Designing a nanobody against a PTS EIIB type-4 domain

A tyrosine on a target helix marks this binding site: in the starting model, all three binding loops of the nanobody (CDR1, CDR2 and CDR3) touch it. The target is a PTS EIIB type-4 domain-containing protein from Lactobacillaceae. All structures and outcomes here are computed predictions, untested by experiment.

Target sequence: MITLFRIDDRLIHGQVAMAWSRAAKADVIIAVDNTAANNKVQKMALMMAKPSGVGVEIVDTKNFPDIFYKYKHKNVMLVVGNPIEAKTIIDGLDKDTNFAVNLGNLKSGEKKERISESIYVTPEEKDSLNQIKDMGIKIFIQGTPTSKKVYY

Starting nanobody: QVQLVETGGGLVQPGGSLRLSCTASGFTFDFYPMNWVRQAPGKGLEWLSSILAASITATYADSVKGRFTISRDNAKNTLYLQMNSLQPDDTAVYFCARDGFSAEDDGFAYWGQGTQVTVSS

In silico complex, binder last:
């Protein structure tokens, strides 16, 4: 069961990951990022940063279904590195899969628009967020579990 | 809407072979594990085999291991069951079934009408 669906380009990041995994009652974090999953050094660094007592899987969008099936009877905190890959995951799930999307962190960069304090998106990423919203999925901006929730 | 349509059943002699097909629509086929299940006359459902979506790793019930081979063609949204060395007690209606991702799904969420396989001399 997906207890949290978060978009965070840091994937697994210190105390934020611990706080969210606790709030989500996660048994496992499945981190989805096509770059990180295919970079051995980055993958190792993420594994070393995992919260105590929580499993971690780091996968690309192609292999996500097999890993998600492995944990279908567990509480899953799903973290996706960007809105484009998040849309790909959502498109594959049944429409009755109930979750909201936490928009957690997307760093500044070239050709990005700022939509919130820590949320910068390319036009393509913004289009992906709008498509997710048009599917009837609520998107909320919240950096930590104790921060104010703002709907996108 | 999820649809699964099985074909390829029929009458076959003991020791013979059949290949079943299941055409899927209404969902992203390569996101879901797929399964074959059968129901013999007067009996309950028997799980036969499962195949994962990406790695295509397969598992089998002991009753069919070594005789049946599950496969899938994700480009054609089609699941297959190659059945060899068929015996009379393989006579059943064969269903393809899709698993759900819900933690509360202990059975198959979607399955087809089935195709009859009869093994008789």
């Amino acid at each position: 069961m997906i207890t949290l669906f978060r978009i965070d380009d840091r994937l697994i990041h210190g105390q934020v990951a611990m706080a969210w995994s606790r709030a989500a009652k996660a048994d496992v974090i499945i981190a989805v990022d096509n770059t990180a999953a295919n970079n051995k050094v980055q993958k190792m660094a993420l594994m070393m940063a995992k919260p105590s007592g929580v499993g971690v899987e780091i996968v690309d969008t192609k292999n996500f279904p097999d890993i998600f099936y492995k944990y279908k009877h567990k509480n899953v905190m799903l973290v996706v590195g960007n809105p484009i890959e998040a849309k790909t995951i959502i498109d594959g799930l049944d429409k009755d899969t109930n979750f909201a999307v936490n928009l957690g962190n997307l760093k500044s960069g070239e050709k990005k628009e700022r939509i919130s304090e820590s949320i910068y998106v390319t036009p393509e990423e913004k289009d992906s967020l709008n498509q997710i919203k048009d599917m009837g999925i609520k998107i909320f901006i919240q950096g930590t579990p104790t921060s104010k929730k703002v709907y996108y | 809407q999820v649809q699964l349509v099985e074909t390829g059943g029929g009458l076959v002699q003991p020791g013979g072979s059949l290949r079943l097909s299941c055409t899927a629509s209404g969902f992203t086929f390569d996101f879901y594990p797929m399964n074959w299940v059968r129901q013999a006359p007067g009996k309950g459902l028997e799980w036969l085999s499962s195949i994962l979506a990406a790695s295509i790793t397969a598992t089998y019930a002991d009753s069919v291991k070594g005789r049946f081979t599950i496969s899938r063609d994700n480009a054609k949204n089609t699941l297959y069951l190659q059945m060899n060395s068929l015996q009379p007690d393989d006579t059943a209606v064969y269903f393809c079934a899709r698993d759900g991702f819900s933690a509360e799904d202990d059975g198959f969420a979607y399955w087809g009408q089935g195709t009859q396989v009869t093994v008789s001399s």

Residues are numbered sequentially along each chain, not by an antibody scheme. That tyrosine is target Tyr69. Around it, CDR1 covers target Phe64, Pro65 and Gly92, CDR2 hydrogen-bonds to target Asp66, and CDR3 forms salt bridges with target Lys72 and Asp94. Each variant is made from, and compared with, the best design so far, called the parent sequence.

1. With F31L, Y32N and A54R, predicted affinity decreases sharply. In the parent sequence, Phe31 rests against target Phe64, Pro65, Ile89 and Gly92, binder Tyr32 hydrogen-bonds to target Gly92 and Asp94, and the backbone of binder Ala54 bonds to target Asp66. The variant cannot be placed reliably on the target. Losing both aromatic rings may be responsible, but the replacements cannot be judged separately.

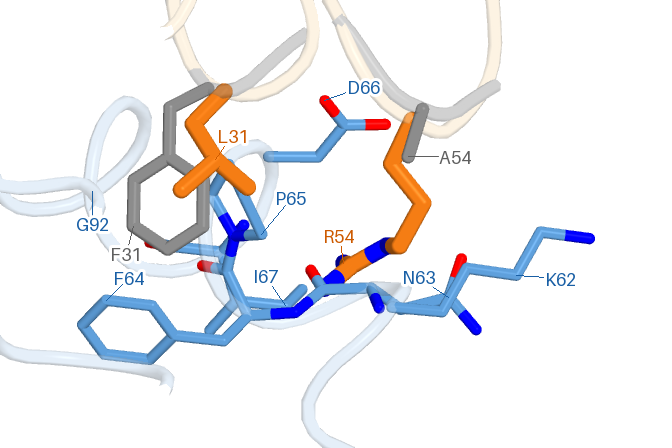
F31L and A54R are overlaid on the parent pose near target Lys62 through Ile67 and Gly92, with old side chains gray, new ones orange and target residues blue. Throughout, dashed lines are the polar contacts of just the one model drawn; the text goes by what most predictions agree on, which may be fewer bonds.

2. A53M leaves predicted affinity about the same and is not kept. The methionine retains the backbone hydrogen bond to target Asp66 and adds packing against target Pro65 and Asp66. Losses elsewhere may offset this: binder Asp99 stops packing against target Tyr69, and binder Ala103 loses its bond to target His73.

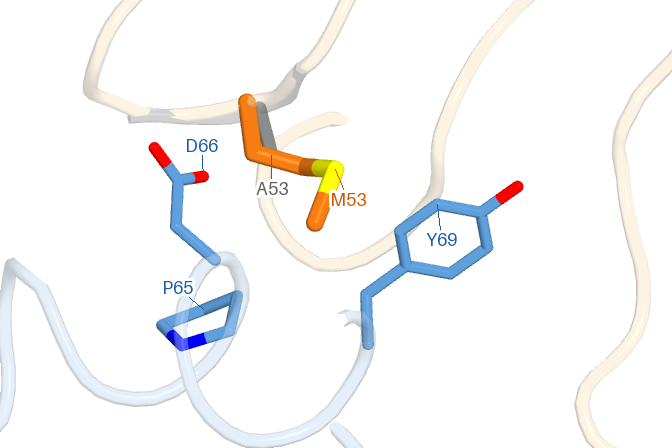
A53M is shown with target Pro65, Asp66 and Tyr69.

3. The variant carrying T28V, F31R, A54L and S55M underperforms heavily in silico, with no dependable binding geometry. It removes the hydroxyls through which binder Thr28 and Ser55 bond to the target's Asp91 backbone and Asp66, respectively. It also offers a charge to the nonpolar patch beneath binder Phe31. Any of these could contribute.

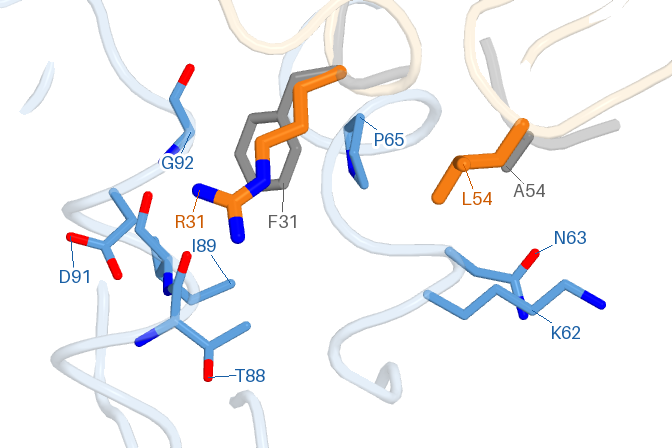
F31R and A54L are overlaid on the parent pose near target Lys62, Pro65, Ile89 and Gly92.

4. D99E increases predicted affinity and enters the parent sequence. Like the aspartate, binder Glu99 hydrogen-bonds to and lies against target Tyr69 while forming a salt bridge with target Lys72. Its extra methylene may let the same charge reach these partners more comfortably. Nearby, binder Phe101 trades target Leu93 for Lys72, and binder Ala103 loses its bond to target His73.

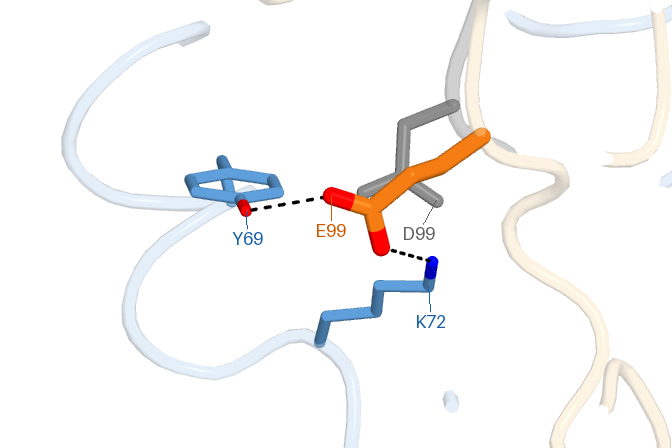
D99E is shown with target Tyr69 and Lys72.

5. After S55R, predicted affinity decreases steeply. Binder Ser55 holds target Asp66 through both backbone and hydroxyl, whereas the variant has no reliable pose. Arginine might seem a natural partner for aspartate, but this close-fitting turn probably needs a short hydrogen-bond donor more than a long, charged one.

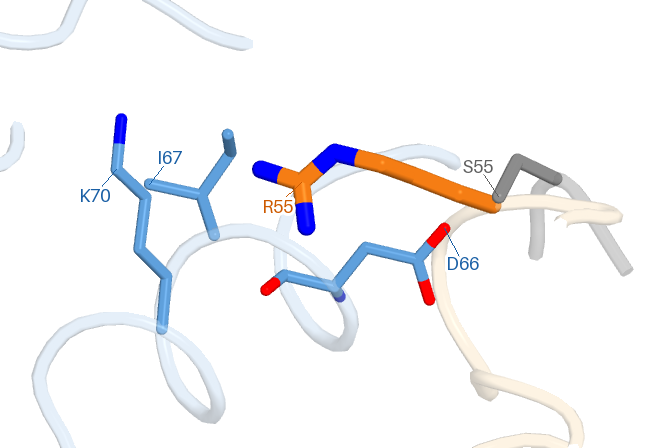
S55R is overlaid on the parent pose beside target Asp66, Ile67 and Lys70.

6. Together, F31M, R98D and G100A underperform by a wide margin in silico. No trustworthy complex emerges. Binder Arg98 normally pairs with target Asp94, so an aspartate there could repel it. The variant also loses the Phe31 ring and alters Gly100, whose backbone bonds to target Lys72 in the parent sequence, so the cause remains unresolved.

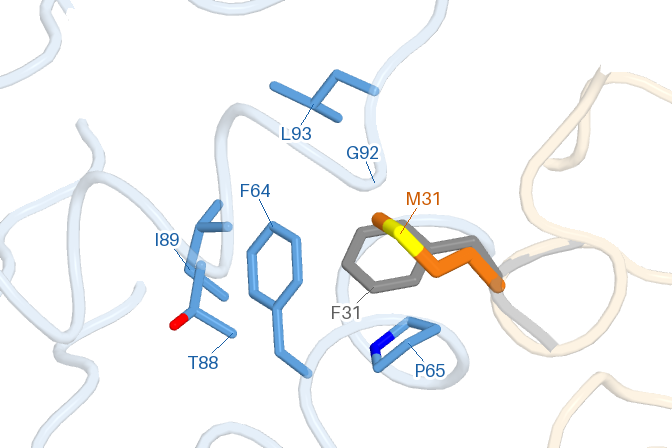
F31M is overlaid on the parent pose near target Phe64, Pro65, Ile89 and Gly92.

7. The combination D30S, F101L, S102T and E104P outperforms the parent sequence in silico, and all four are carried forward. Binder Leu101 touches target Phe68 but gives up the ring's contacts with target Tyr69 and Lys72. Binder Ser30 grazes target Pro65 as the aspartate did, binder Thr102 has no stable partner, and binder Pro104 just brushes target His73. These contacts do not explain the gain, though proline may stiffen CDR3.

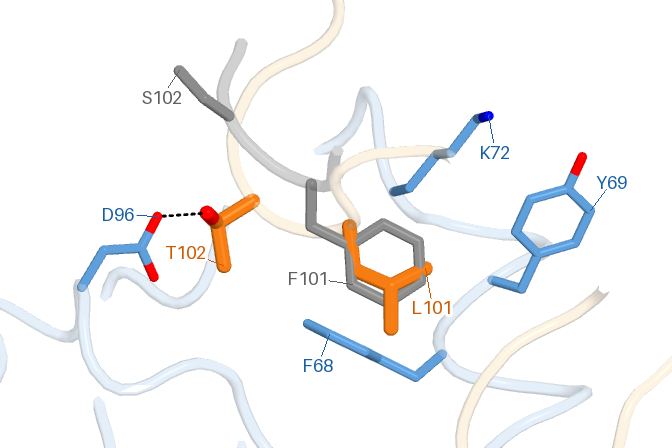
F101L and S102T are shown with target Phe68, Tyr69, Lys72 and Asp96.

8. A54S decreases predicted affinity. The serine keeps the backbone bond to target Asp66 and adds a side-chain bond to it, but binder Ser55 loses its own bonds to that aspartate. The neighbouring serines appear to compete in this loop, so the new hydrogen bond comes at a cost.

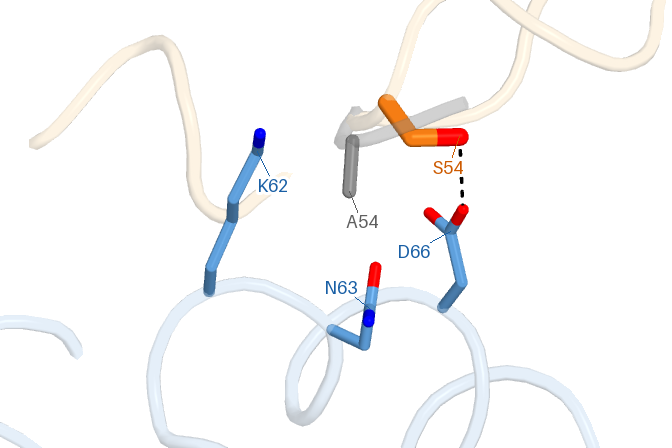
A54S is shown with target Lys62, Asn63 and Asp66.

9. The P104R variant underperforms in silico. Arginine finds no lasting partner where proline brushed target His73, and binder Tyr32 stops packing against target Asp94. Since the proline makes so little contact, its value may lie in shaping the loop.

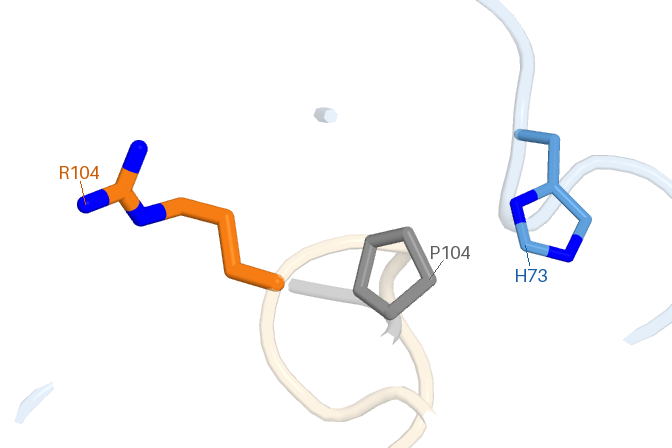
P104R is shown with target His73.

10. Predicted affinity decreases with F31Y. The ring still meets target Phe64, Pro65 and Gly92, and its hydroxyl bonds to the backbone of target Thr88, but contact with target Ile89 disappears. Close nonpolar packing seems to be worth more here than the added polar bond.

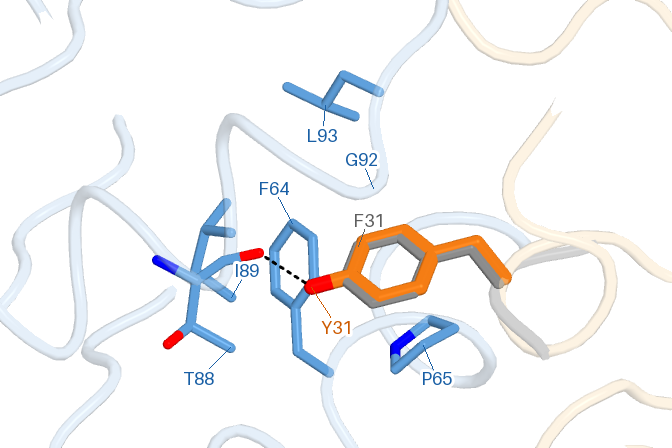
F31Y is shown with target Phe64, Pro65, Thr88, Ile89 and Gly92.

11. G100S outperforms the parent sequence in silico and is adopted. The glycine has no persistent contact at this stage, and the serine only skims target Lys72 and Asp94. However, binder Thr102 now rests against target Thr97, and binder Asp106 hydrogen-bonds to target His73. The benefit is probably indirect, with the less flexible serine settling CDR3 against the target.

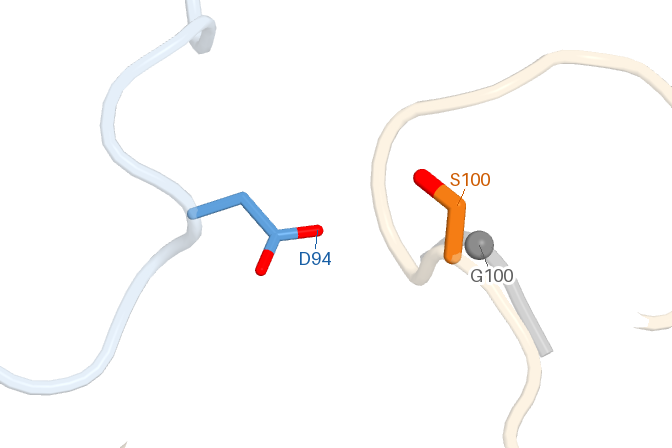
G100S is shown with target Asp94.

12. Combining A54G, S100N, L101F and D106G brings a large decrease in predicted affinity. Binder Gly54 keeps the backbone bond to target Asp66, and binder Phe101 contacts target Phe68 and Tyr69, as the leucine by now does. Binder Gly106 loses the bond to target His73, and binder Asn100 grazes only target Asp94. The lost bond and the flexibility of the new glycines are plausible causes, neither tested alone.

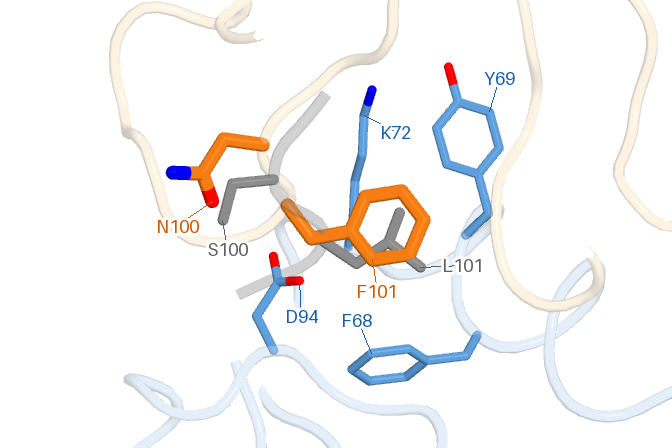
L101F and S100N are shown with target Phe68, Tyr69, Lys72 and Asp94.

13. A58P performs about as well as the parent sequence in silico and is not retained. Neither alanine nor proline at this CDR2 position holds a contact with the target, which fits the neutral result.

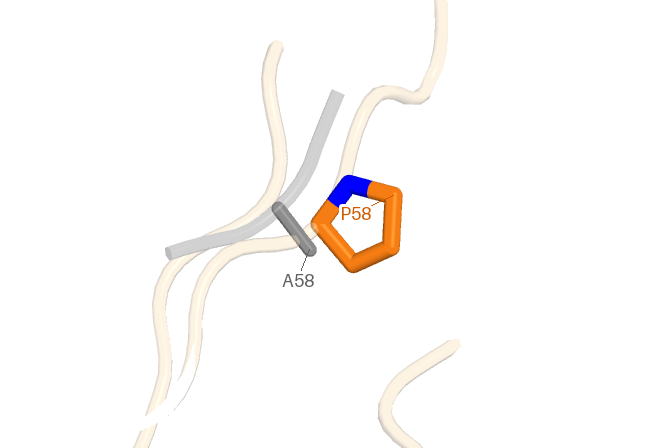
A58P is shown with no target residue close enough to draw.

14. With L101G, the variant underperforms in silico. Removing the side chain ends its packing against target Phe68 and Tyr69, and binder Asp106 loses its bond to target His73. A new backbone bond from the glycine to target Asp94, and contact between binder Thr102 and target Asp96, apparently cannot make up for these losses.

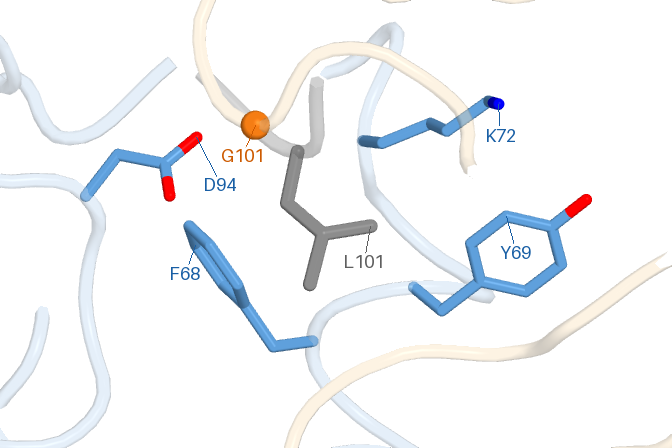
L101G is shown with target Phe68, Tyr69, Lys72 and Asp94.

15. F31I decreases predicted affinity drastically. This replacement alone leaves the nanobody without a credible placement. Isoleucine is hydrophobic too, but it is shorter and branches near the backbone, suggesting that the patch formed by target Phe64, Pro65, Ile89 and Gly92 needs the reach and flatness of a ring.

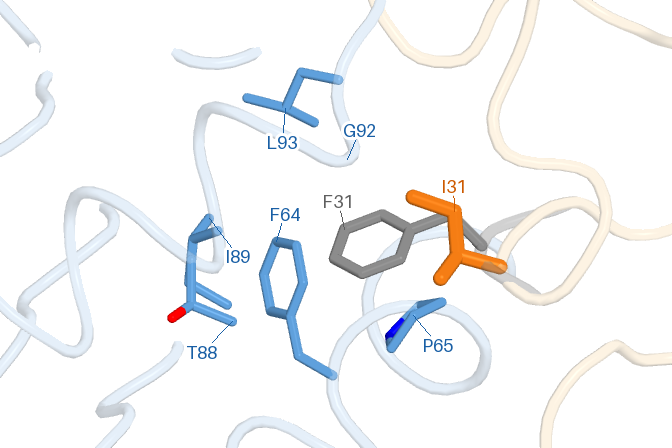
F31I is shown with target Phe64, Pro65, Ile89 and Gly92.

16. A54S, I56G, E99K and D105S together leave predicted affinity essentially unchanged, so the parent sequence stays. Binder Ser54 now bonds to target Asn63 and the Lys62 backbone while keeping its backbone bond to target Asp66. Binder position 56 has no stable contact before or after. Binder Lys99 loses the salt bridge to target Lys72 and scarcely reaches target Tyr69, while binder Ser105 gives up faint contacts with target Lys72 and His73. Gains in CDR2 may cancel losses in CDR3.

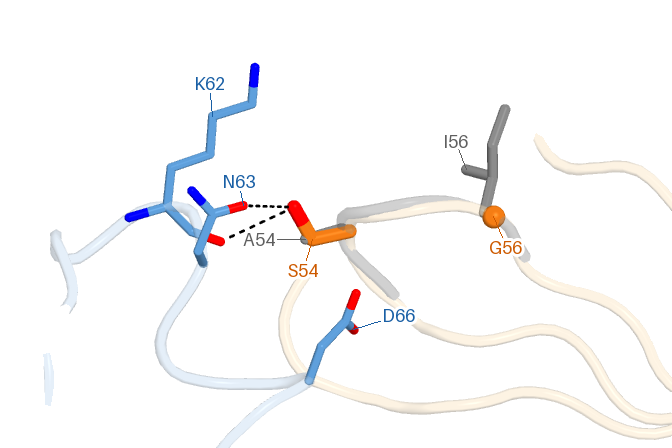
A54S and I56G are shown with target Lys62, Asn63 and Asp66.

17. With A54S, I56G and L101F, predicted affinity increases, and all three are kept. Binder Ser54 again reaches target Lys62 and Asn63, and binder Ser55 keeps hold of target Asp66. Since A54S alone underperforms, Gly56 may let the loop redirect the serine. Binder Phe101 extends its packing from target Phe68 and Tyr69 to Lys72, and binder Thr102 gains a hydrogen bond and packing with target Asp96. No single replacement can take the credit.

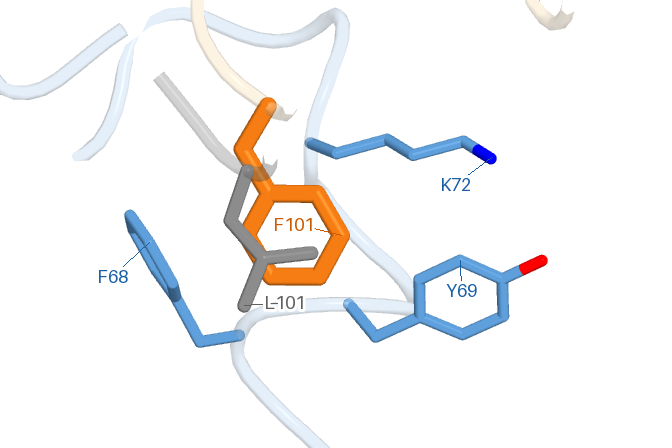
L101F is shown with target Phe68, Tyr69 and Lys72.

Variant 17 is the best design overall. It far outperforms the starting nanobody in silico, and its interface is predicted with confidence. It carries D30S, A54S, I56G, D99E, G100S, S102T and E104P, with position 101 back to phenylalanine.

Final nanobody: QVQLVETGGGLVQPGGSLRLSCTASGFTFSFYPMNWVRQAPGKGLEWLSSILASSGTATYADSVKGRFTISRDNAKNTLYLQMNSLQPDDTAVYFCARESFTAPDDGFAYWGQGTQVTVSS

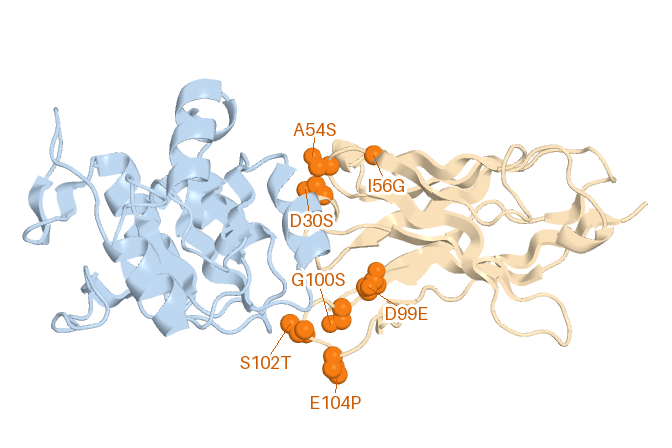
The final complex has the target in pale blue and the binder in pale orange, with side chains that differ from the start as orange spheres.

In CDR1, the predictions favor phenylalanine at binder position 31, against target Phe64, Pro65, Ile89 and Gly92. Tyrosine there does worse and isoleucine far worse. On either side, binder Thr28 and Tyr32 supply hydrogen bonds to the target backbone.

In CDR2, they favor small residues around target Asp66, which is held by the backbone of binder positions 53 to 55 and the Ser55 hydroxyl. Serine at binder position 54 appears in an improved design only alongside Gly56.

In CDR3, they favor glutamate at 99 for target Tyr69 and Lys72, with binder Arg98 retained opposite target Asp94 and binder Asp106 beside target Lys72 and His73. Position 101 needs a large nonpolar side chain, leucine or phenylalanine, against target Phe68 and Tyr69. Binder Ser100 and Pro104 probably support the loop's shape.

The replacements to avoid are those that remove the ring at 31, put arginine at 55 or 104, or strip the side chain from 101. Reversing the charge at 98 or 99 also looks unfavorable, although each is tried only in combination.